The starting design is a 63-residue minibinder that lays three helices against a putative DNA-binding protein from Shewanella. All structures and binding outcomes here are model predictions, with nothing measured in an assay.

Target sequence: MKITQVSATLMAALFSLSVYAGEVSSQSKAPHKKVNINQVQQLNVNINTSSIEQLVLLKGIGESKAKAIVEYRESNGKFMAIGDLSKVKGIGAKLVDKNRLFLSL

Starting binder sequence: SPPPDEELRRILEELIREMARIAARRPGDEARRKLRTARRILRRGDLSKAENAVLIFLKQYPD

Here is the predicted structure of the unmutated complex.
């Protein structure tokens, strides 16, 4: 079995575990909106609330840029759009676009 | 049956071993830094943040 195939199997198992905890319960026809709220997947990095430790998970974002993100939001208030992340020193629009899949407000 | 947290931890440990193999094949330090971060978070027991670290890494390095 190839290592790539093992990784895909483990990714599917991780996804199934998250879905199992949330969506199997909602199949019993309770209000499914409530269950979905409790089972939000944490694939995203929230640029307004995430710590430096989570911000450094982003592509091209090390400790220096992560600190700049935190300083910006503390000095200027919360980001109102993902694109506003490019206002941070050292972070351009291209870098924001590379990470857009993982970013949230 | 085992609690979901214990099963999640075992899955994350296996995936972190895969991350180590991927990072060893990459030039530069970025992948290795993310591996160290994921390991630190998992050792601390913060499974949801460890899951986030692992899933973001594997999406960035799909090979």
């Amino acid at each position: 079995m190839k290592i790539t195939q093992v990784s895909a199997t483990l990714m599917a198992a991780l996804f199934s575990l998250s879905v199992y905890a949330g969506e199997v319960s909602s199949q019993s026809k309770a209000p499914h909106k409530k269950v979905n709220i409790n089972q939000v997947q944490q694939l995203n990095v929230n640029i307004n609330t995430s710590s430096i430790e989570q911000l450094v998970l982003l592509k091209g974002i090390g400790e220096s840029k992560a600190k700049a993100i935190v300083e910006y939001r503390e000095s200027n208030g919360k980001f109102m759009a993902i694109g506003d992340l490019s206002k941070v020193k050292g972070i351009g629009a291209k870098l924001v676009d590379k990470n857009r899949l993982f970013l949230s407000l | 049956s085992p609690p979901p947290d214990e099963e999640l931890r075992r899955i994350l440990e296996e995936l972190i071993r895969e991350m180590a193999r991927i990072a060893a094949r990459r030039p530069g330090d970025e992948a290795r830094r993310k591996l160290r971060t994921a390991r630190r978070i998992l050792r601390r027991g913060d499974l949801s943040k460890a899951e986030n670290a692992v899933l973001i890494f594997l999406k960035q390095y799909p090979d």

On the binder's first helix, L8, I11 and L15 meet a hydrophobic strip formed by target L10, L14 and L17. The second helix is more polar: E30 and R33 hydrogen-bond to the target backbone, while R40 and R44 form salt bridges with target E53. The third places N52 among target Q42, N44 and Q54, and I56 against target L43, L57 and F102. This design is the current lead at the outset, and every mutation is made in the binder.

## Design 1: I41Y

I41Y, on the second helix, is computed to be unfavorable. Isoleucine rests against target E53, whereas the tyrosine variant cannot be placed reliably. The starting arrangement may accommodate a ring poorly here, though there are no new contacts to confirm it.

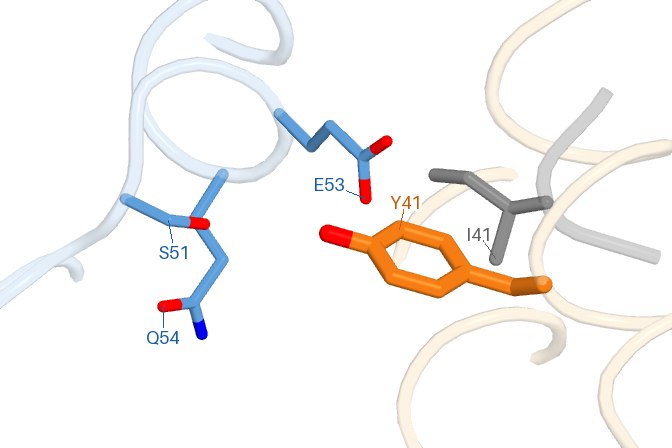
I41Y beside target S51, E53 and Q54, with the old side chain gray, the new one orange and target residues blue. In every panel, a dashed line is a polar contact in that particular model; the description keeps to bonds found in a majority of the models.

## Design 2: R44V, N52S, L58R

Together, R44V, N52S and L58R are computed to be unfavorable. In the current lead, R44 pairs with target E53, N52 hydrogen-bonds to target Q42, N44 and Q54, and L58 touches target M11. No dependable complex emerges. Valine cannot form a salt bridge, serine has less reach, and arginine brings charge to a nonpolar contact, so any could contribute.

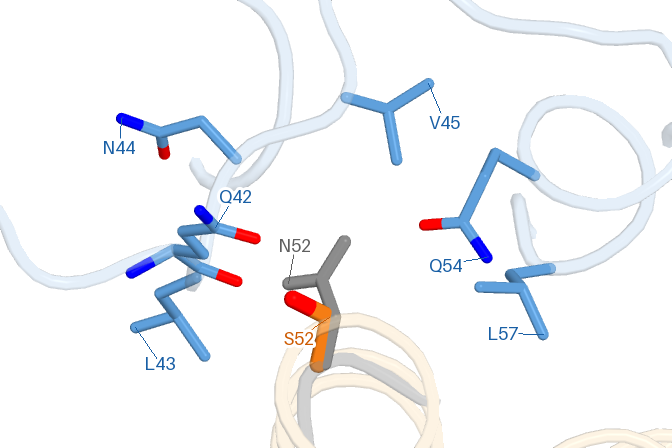
N52S overlaid on the earlier pose, near target Q42, N44 and Q54.

## Design 3: A53P

The third-helix mutation A53P is computed to be unfavorable. Alanine sits against target L57, and with proline the binder's position becomes uncertain. Proline lacks the backbone amide hydrogen that a helix uses, so it may distort the segment carrying binder N52 and I56.

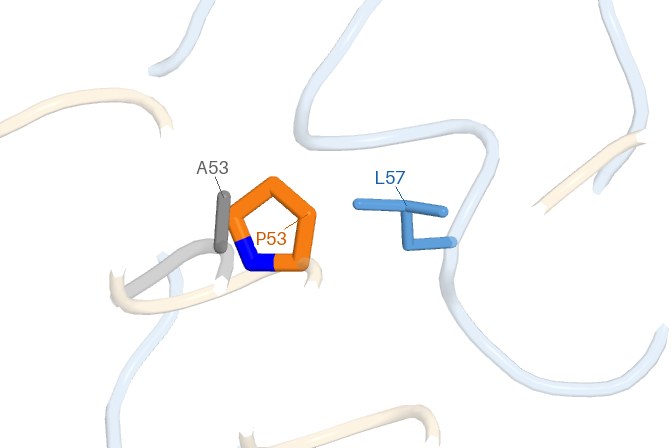
A53P next to target L57.

## Design 4: E14D, L15V, L58R

Combining E14D, L15V and L58R is computed to be unfavorable. The original residues cover target L10, M11 and L14; the variant has no trustworthy placement. Two shorter side chains and a new charge plausibly suit this greasy surface less well. L58R recurs here, but its own effect is not isolated.

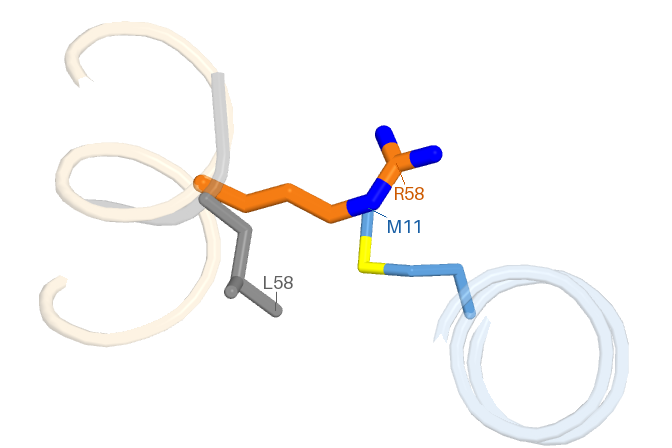
L58R superimposed on the earlier pose, beside target M11.

## Design 5: K34F, N52T, A53F

The set K34F, N52T and A53F is computed to be unfavorable. Binder K34 only grazes the target, but N52 makes several hydrogen bonds and A53 lies against target L57. With the new geometry unresolved, one can only suspect that threonine misses asparagine's partners or that phenylalanine crowds alanine's site.

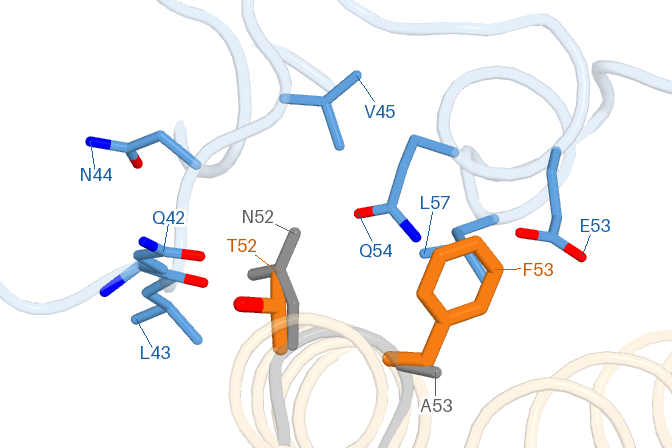
N52T and A53F laid over the earlier pose, with target Q42, N44, Q54 and L57.

## Design 6: R33L

On its own, R33L is computed to be unfavorable. Arginine on the second helix hydrogen-bonds to the backbone of target V56, and the leucine variant finds no convincing fit. Leucine's side chain has no donor, which suggests that this polar link helps position the helix.

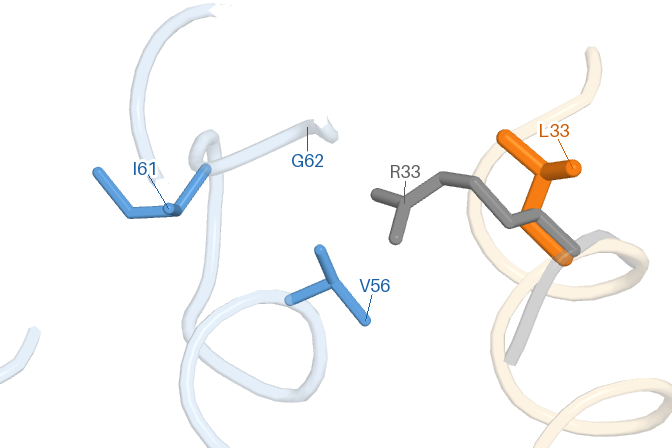
R33L mapped onto the earlier pose, near target V56, I61 and G62.

## Design 7: E30D

Shortening a side chain with E30D is computed to be unfavorable. Glutamate reaches the backbone of G60 in a target loop, while the variant's contacts cannot be assigned. Aspartate keeps the charge but is one methylene shorter, so charge alone appears insufficient.

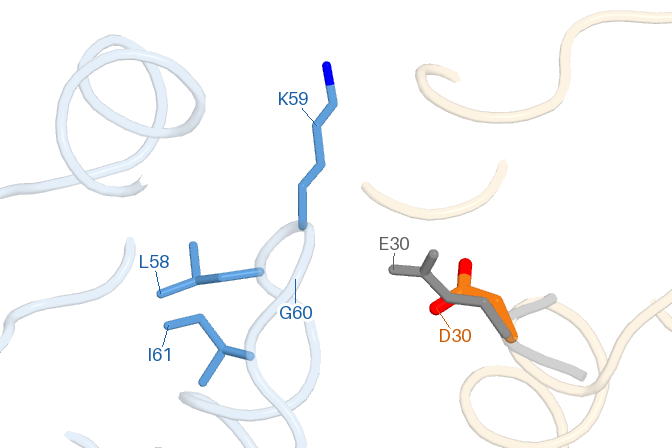
E30D beside target L58, K59, G60 and I61.

## Design 8: P4M, K34F, A53R

P4M, K34F and A53R are computed to be unfavorable as a group. Binder P4 and K34 make only glancing contacts in the current lead, whereas A53 nestles against target L57. The variant does not dock reliably. Arginine may be too large for position 53, although the other mutations could also be responsible.

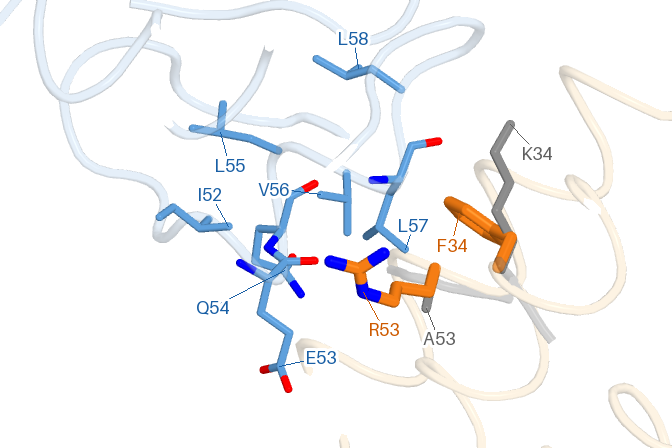
K34F and A53R overlaid on the earlier pose, along target I52 through L58.

## Design 9: R33I, N52E, I56M

A design carrying R33I, N52E and I56M is computed to be unfavorable. Its placement is doubtful, leaving only the old contacts as a guide. Isoleucine cannot reproduce arginine's bond to target V56, glutamate lacks asparagine's donor group, and flexible methionine may fit differently among target L43, L57 and F102. Their effects cannot be separated.

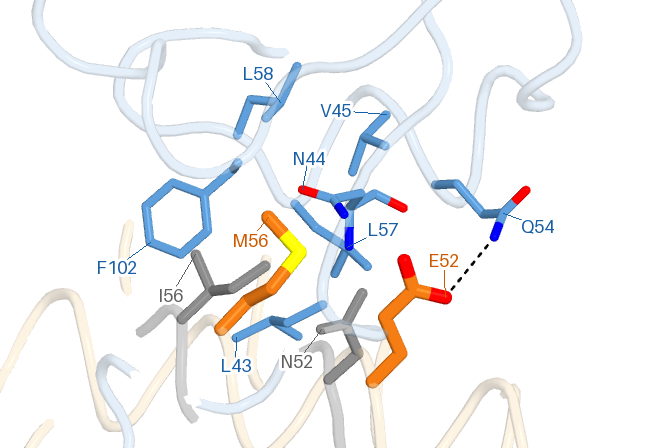
I56M and N52E among target L43, N44, Q54, L57 and F102.

## Design 10: I41W

Introducing tryptophan through I41W is computed to be unfavorable. Isoleucine's contact with target E53 gives way to a poorly defined complex. As with tyrosine, a large ring may be awkward in the starting arrangement, close to the salt bridges of binder R40 and R44.

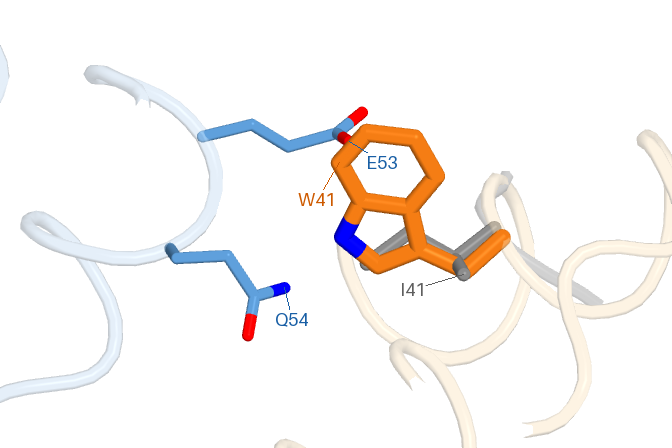
I41W superimposed on the earlier pose, beside target E53 and Q54.

## Design 11: L8M, R40K, L58F

The net effect of L8M, R40K and L58F is computed to be neutral. M8 keeps target L17 but loses target L14, K40 only brushes target E53 where arginine made a salt bridge, and F58 still meets target M11. Binder I11 gains target L10 and A13, and L15 gains target M11, while N52 loses its bond to target Q54. Extra packing may offset the polar losses. The current lead stays.

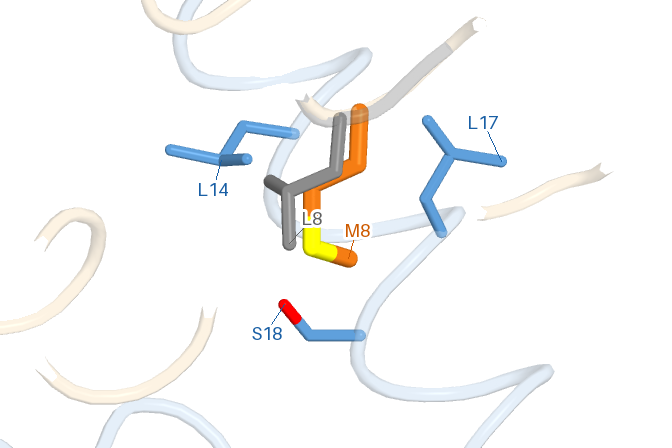
L8M near target L14, L17 and S18.

## Design 12: L15Y, S48L, Q60W

L15Y, S48L and Q60W are computed to be neutral overall. Where leucine touched target L10 and L14, Y15 lies against target V6, T9 and L10 and hydrogen-bonds to their backbone. L48 gives up serine's bond to target Q42. W60 loses glutamine's bond to target L57 but spreads across target K59, K98, N99 and F102.

The binder shifts, and its K34 engages target V56, L57 and L58. These added contacts bring no clear gain in predicted binding, so the mutations are not kept.

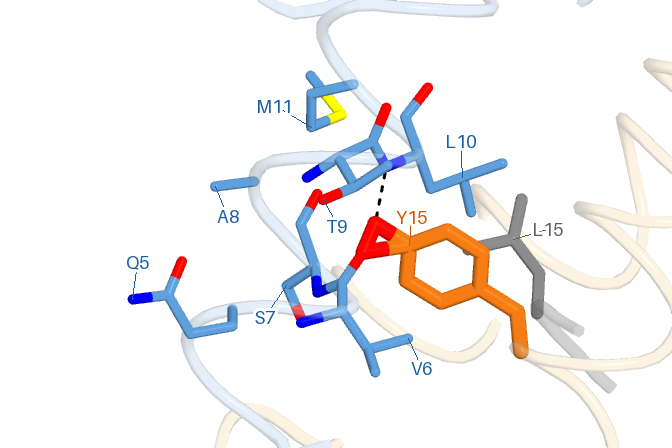
L15Y alongside target V6, T9, L10 and their neighbors.

## Design 13: E30Q

Swapping acid for amide, E30Q, is computed to be unfavorable. Glutamate bonds to the backbone of target G60, but the glutamine variant settles into no clear position. Glutamine retains length without charge, and aspartate retained charge without length, so this site seems to need both.

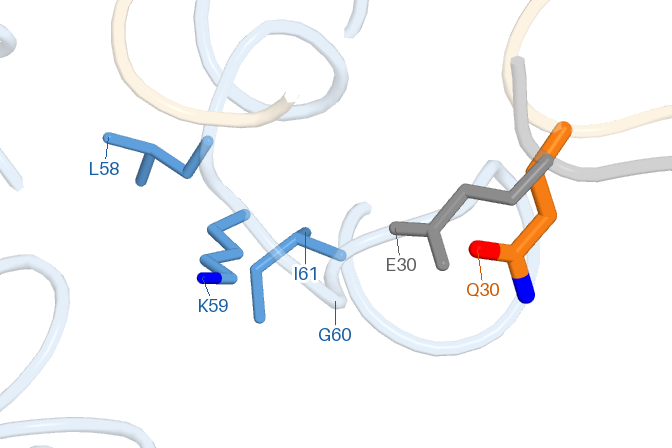
E30Q at the target loop containing K59, G60 and I61.

## Design 14: K59V

K59V, near the end of the third helix, is computed to be strongly favorable. Lysine lay against target L101 and F102; valine keeps target F102 and picks up target L10. A compact hydrophobic side chain probably suits the space between these nonpolar residues better than a long, charged one.

The binder also repositions. Its L8 gains target Y20, I11 gains target S16, and L15 trades target L10 for A13, while L55 leaves target L14. One mutation thus changes contacts on another helix, which may supply part of the benefit. This design becomes the current lead.

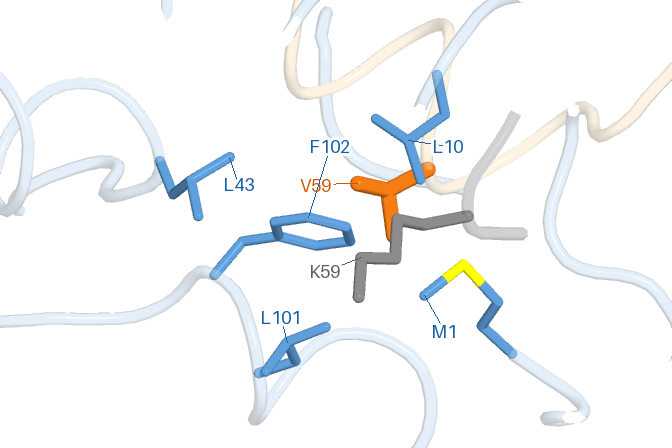
K59V among target L10, L43, L101 and F102.

## Design 15: E14R, T37V, K49L

Adding E14R, T37V and K49L is computed to be favorable. Threonine only skimmed target E53, V56 and L57, whereas V37 packs against target V56. Replacing a hydroxyl with a methyl plausibly suits that nonpolar neighbor. L49 preserves lysine's contact with target Q54, and R14 grazes target S16, where glutamate no longer had a steady partner.

Although V37 shows the clearest new contact, credit belongs to the group. All three join K59V in the current lead.

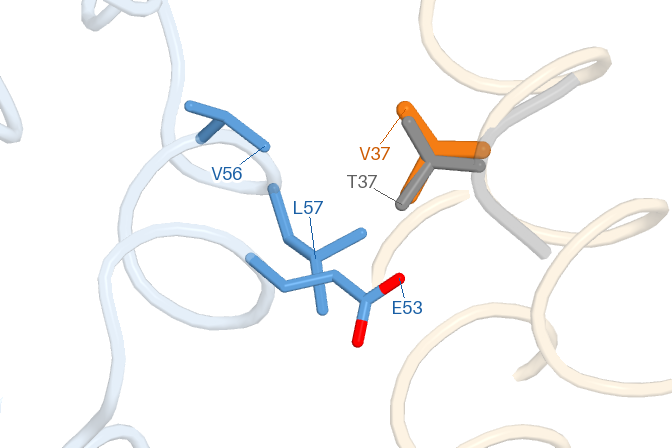
T37V facing target E53, V56 and L57.

## Design 16: I41Y

In this background, I41Y is computed to be neutral. Tyrosine keeps isoleucine's packing with target E53 and adds a hydrogen bond to it, while binder V37 gains target L57. However, binder I22 loses target T9, and D63 loses its bonds to target S7 and A8, perhaps cancelling the gains. The mutation is not retained. It was unfavorable in the starting design, so its effect depends on the surrounding sequence.

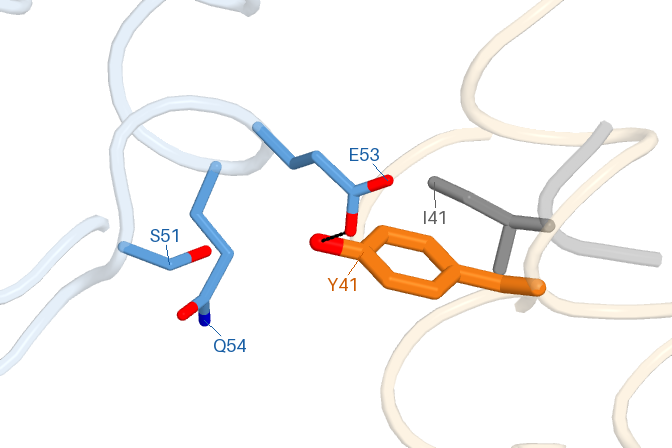
I41Y with target S51, E53 and Q54.

## Design 17: P4S, I16R, I41Y

When P4S and I16R accompany I41Y, the result is computed to be strongly unfavorable. Y41 still lies against target E53 and bonds to its backbone, S4 loses proline's faint touch on target Y20, and position 16 has no lasting target contact before or after.

The binder moves, gaining contacts through K34, L49 and L55, while its E7 leaves target Y20 and E23 and its E18 leaves target T9. These exchanges do not readily explain so large a decline. Arginine might disturb the binder's own fold, but it is not tested alone.

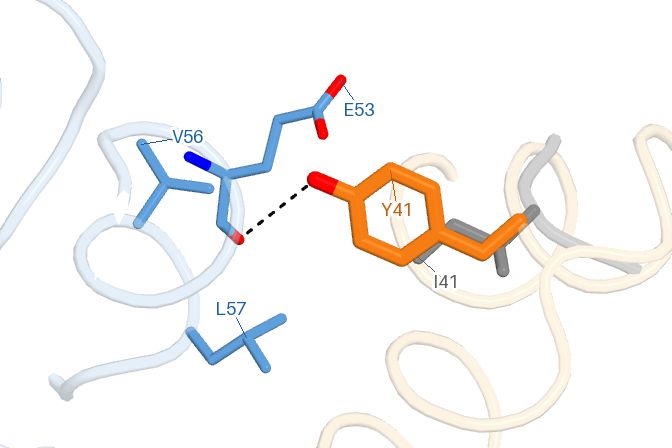
I41Y near target E53, V56 and L57, with the old binder laid onto the new pose.

## Design 18: E51A, N52M, I56W

On the third helix, E51A, N52M and I56W are computed to be strongly unfavorable. A51 loses glutamate's packing with target L17 and Q42. M52 touches target L57 but forfeits the hydrogen bonds to target Q42, N44 and Q54. W56 keeps target L43 and F102 and exchanges target L57 for N44, V45 and L58. Binder I22, Q60 and D63 also lose contacts. Tryptophan's wider reach apparently cannot make up for these losses, and its bulk may add to them.

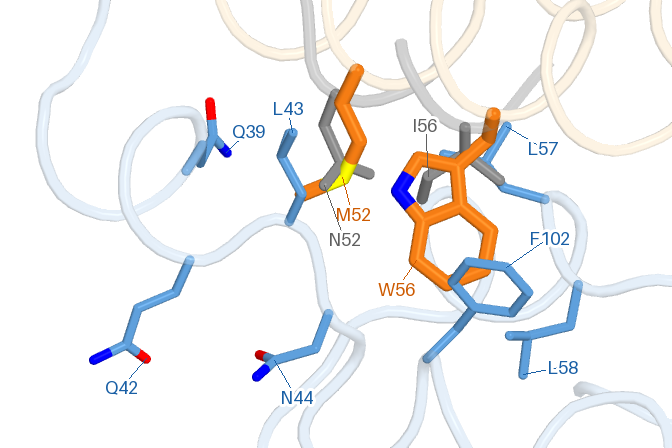
I56W and N52M among target Q42, L43, N44, L57 and F102.

## What the predictions favor

The best design overall is design 15, carrying E14R, T37V, K49L and K59V. It is computed to be far more favorable than the start, with a confidently predicted interface.

Final binder sequence: SPPPDEELRRILERLIREMARIAARRPGDEARRKLRVARRILRRGDLSLAENAVLIFLVQYPD

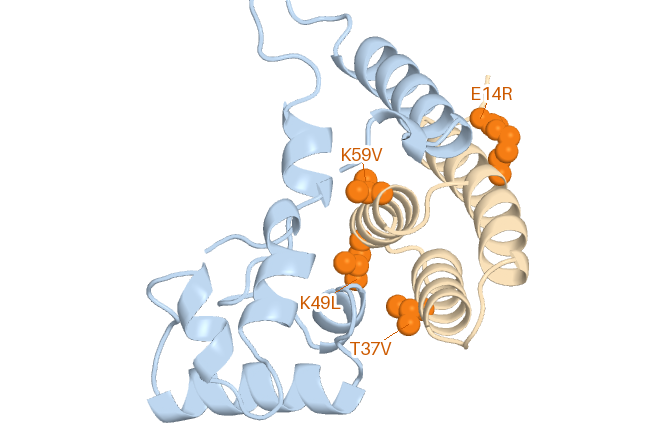
The whole final complex, with the target pale blue, the binder pale orange and side chains that differ from the start as orange spheres.

The predictions favor compact hydrophobic side chains against this target's nonpolar patches. The clearest case is binder V59 between target L10 and F102. Binder I56 meets target L43, L57 and F102, small A53 meets target L57, and V37 meets target V56, while L8, I11 and L15 line the target helix from A13 to Y20.

They also favor precise polar partners: glutamate at binder position 30 for the backbone of target G60, and arginine at 33 for that of target V56. Binder N52, with its hydrogen-bond network, and R40 and R44, paired with target E53, look worth keeping, though they change only in combinations and one containing R40K is neutral.

The models disfavor shortening or neutralizing binder E30, removing the donor at 33, and placing proline at 53. Combinations that replace N52 or put bulky residues at 53 also fare poorly, and aromatic rings at 41 are neutral at best. Larger side chains can touch more of this target without improving predicted binding, so each new contact needs weighing against those it displaces.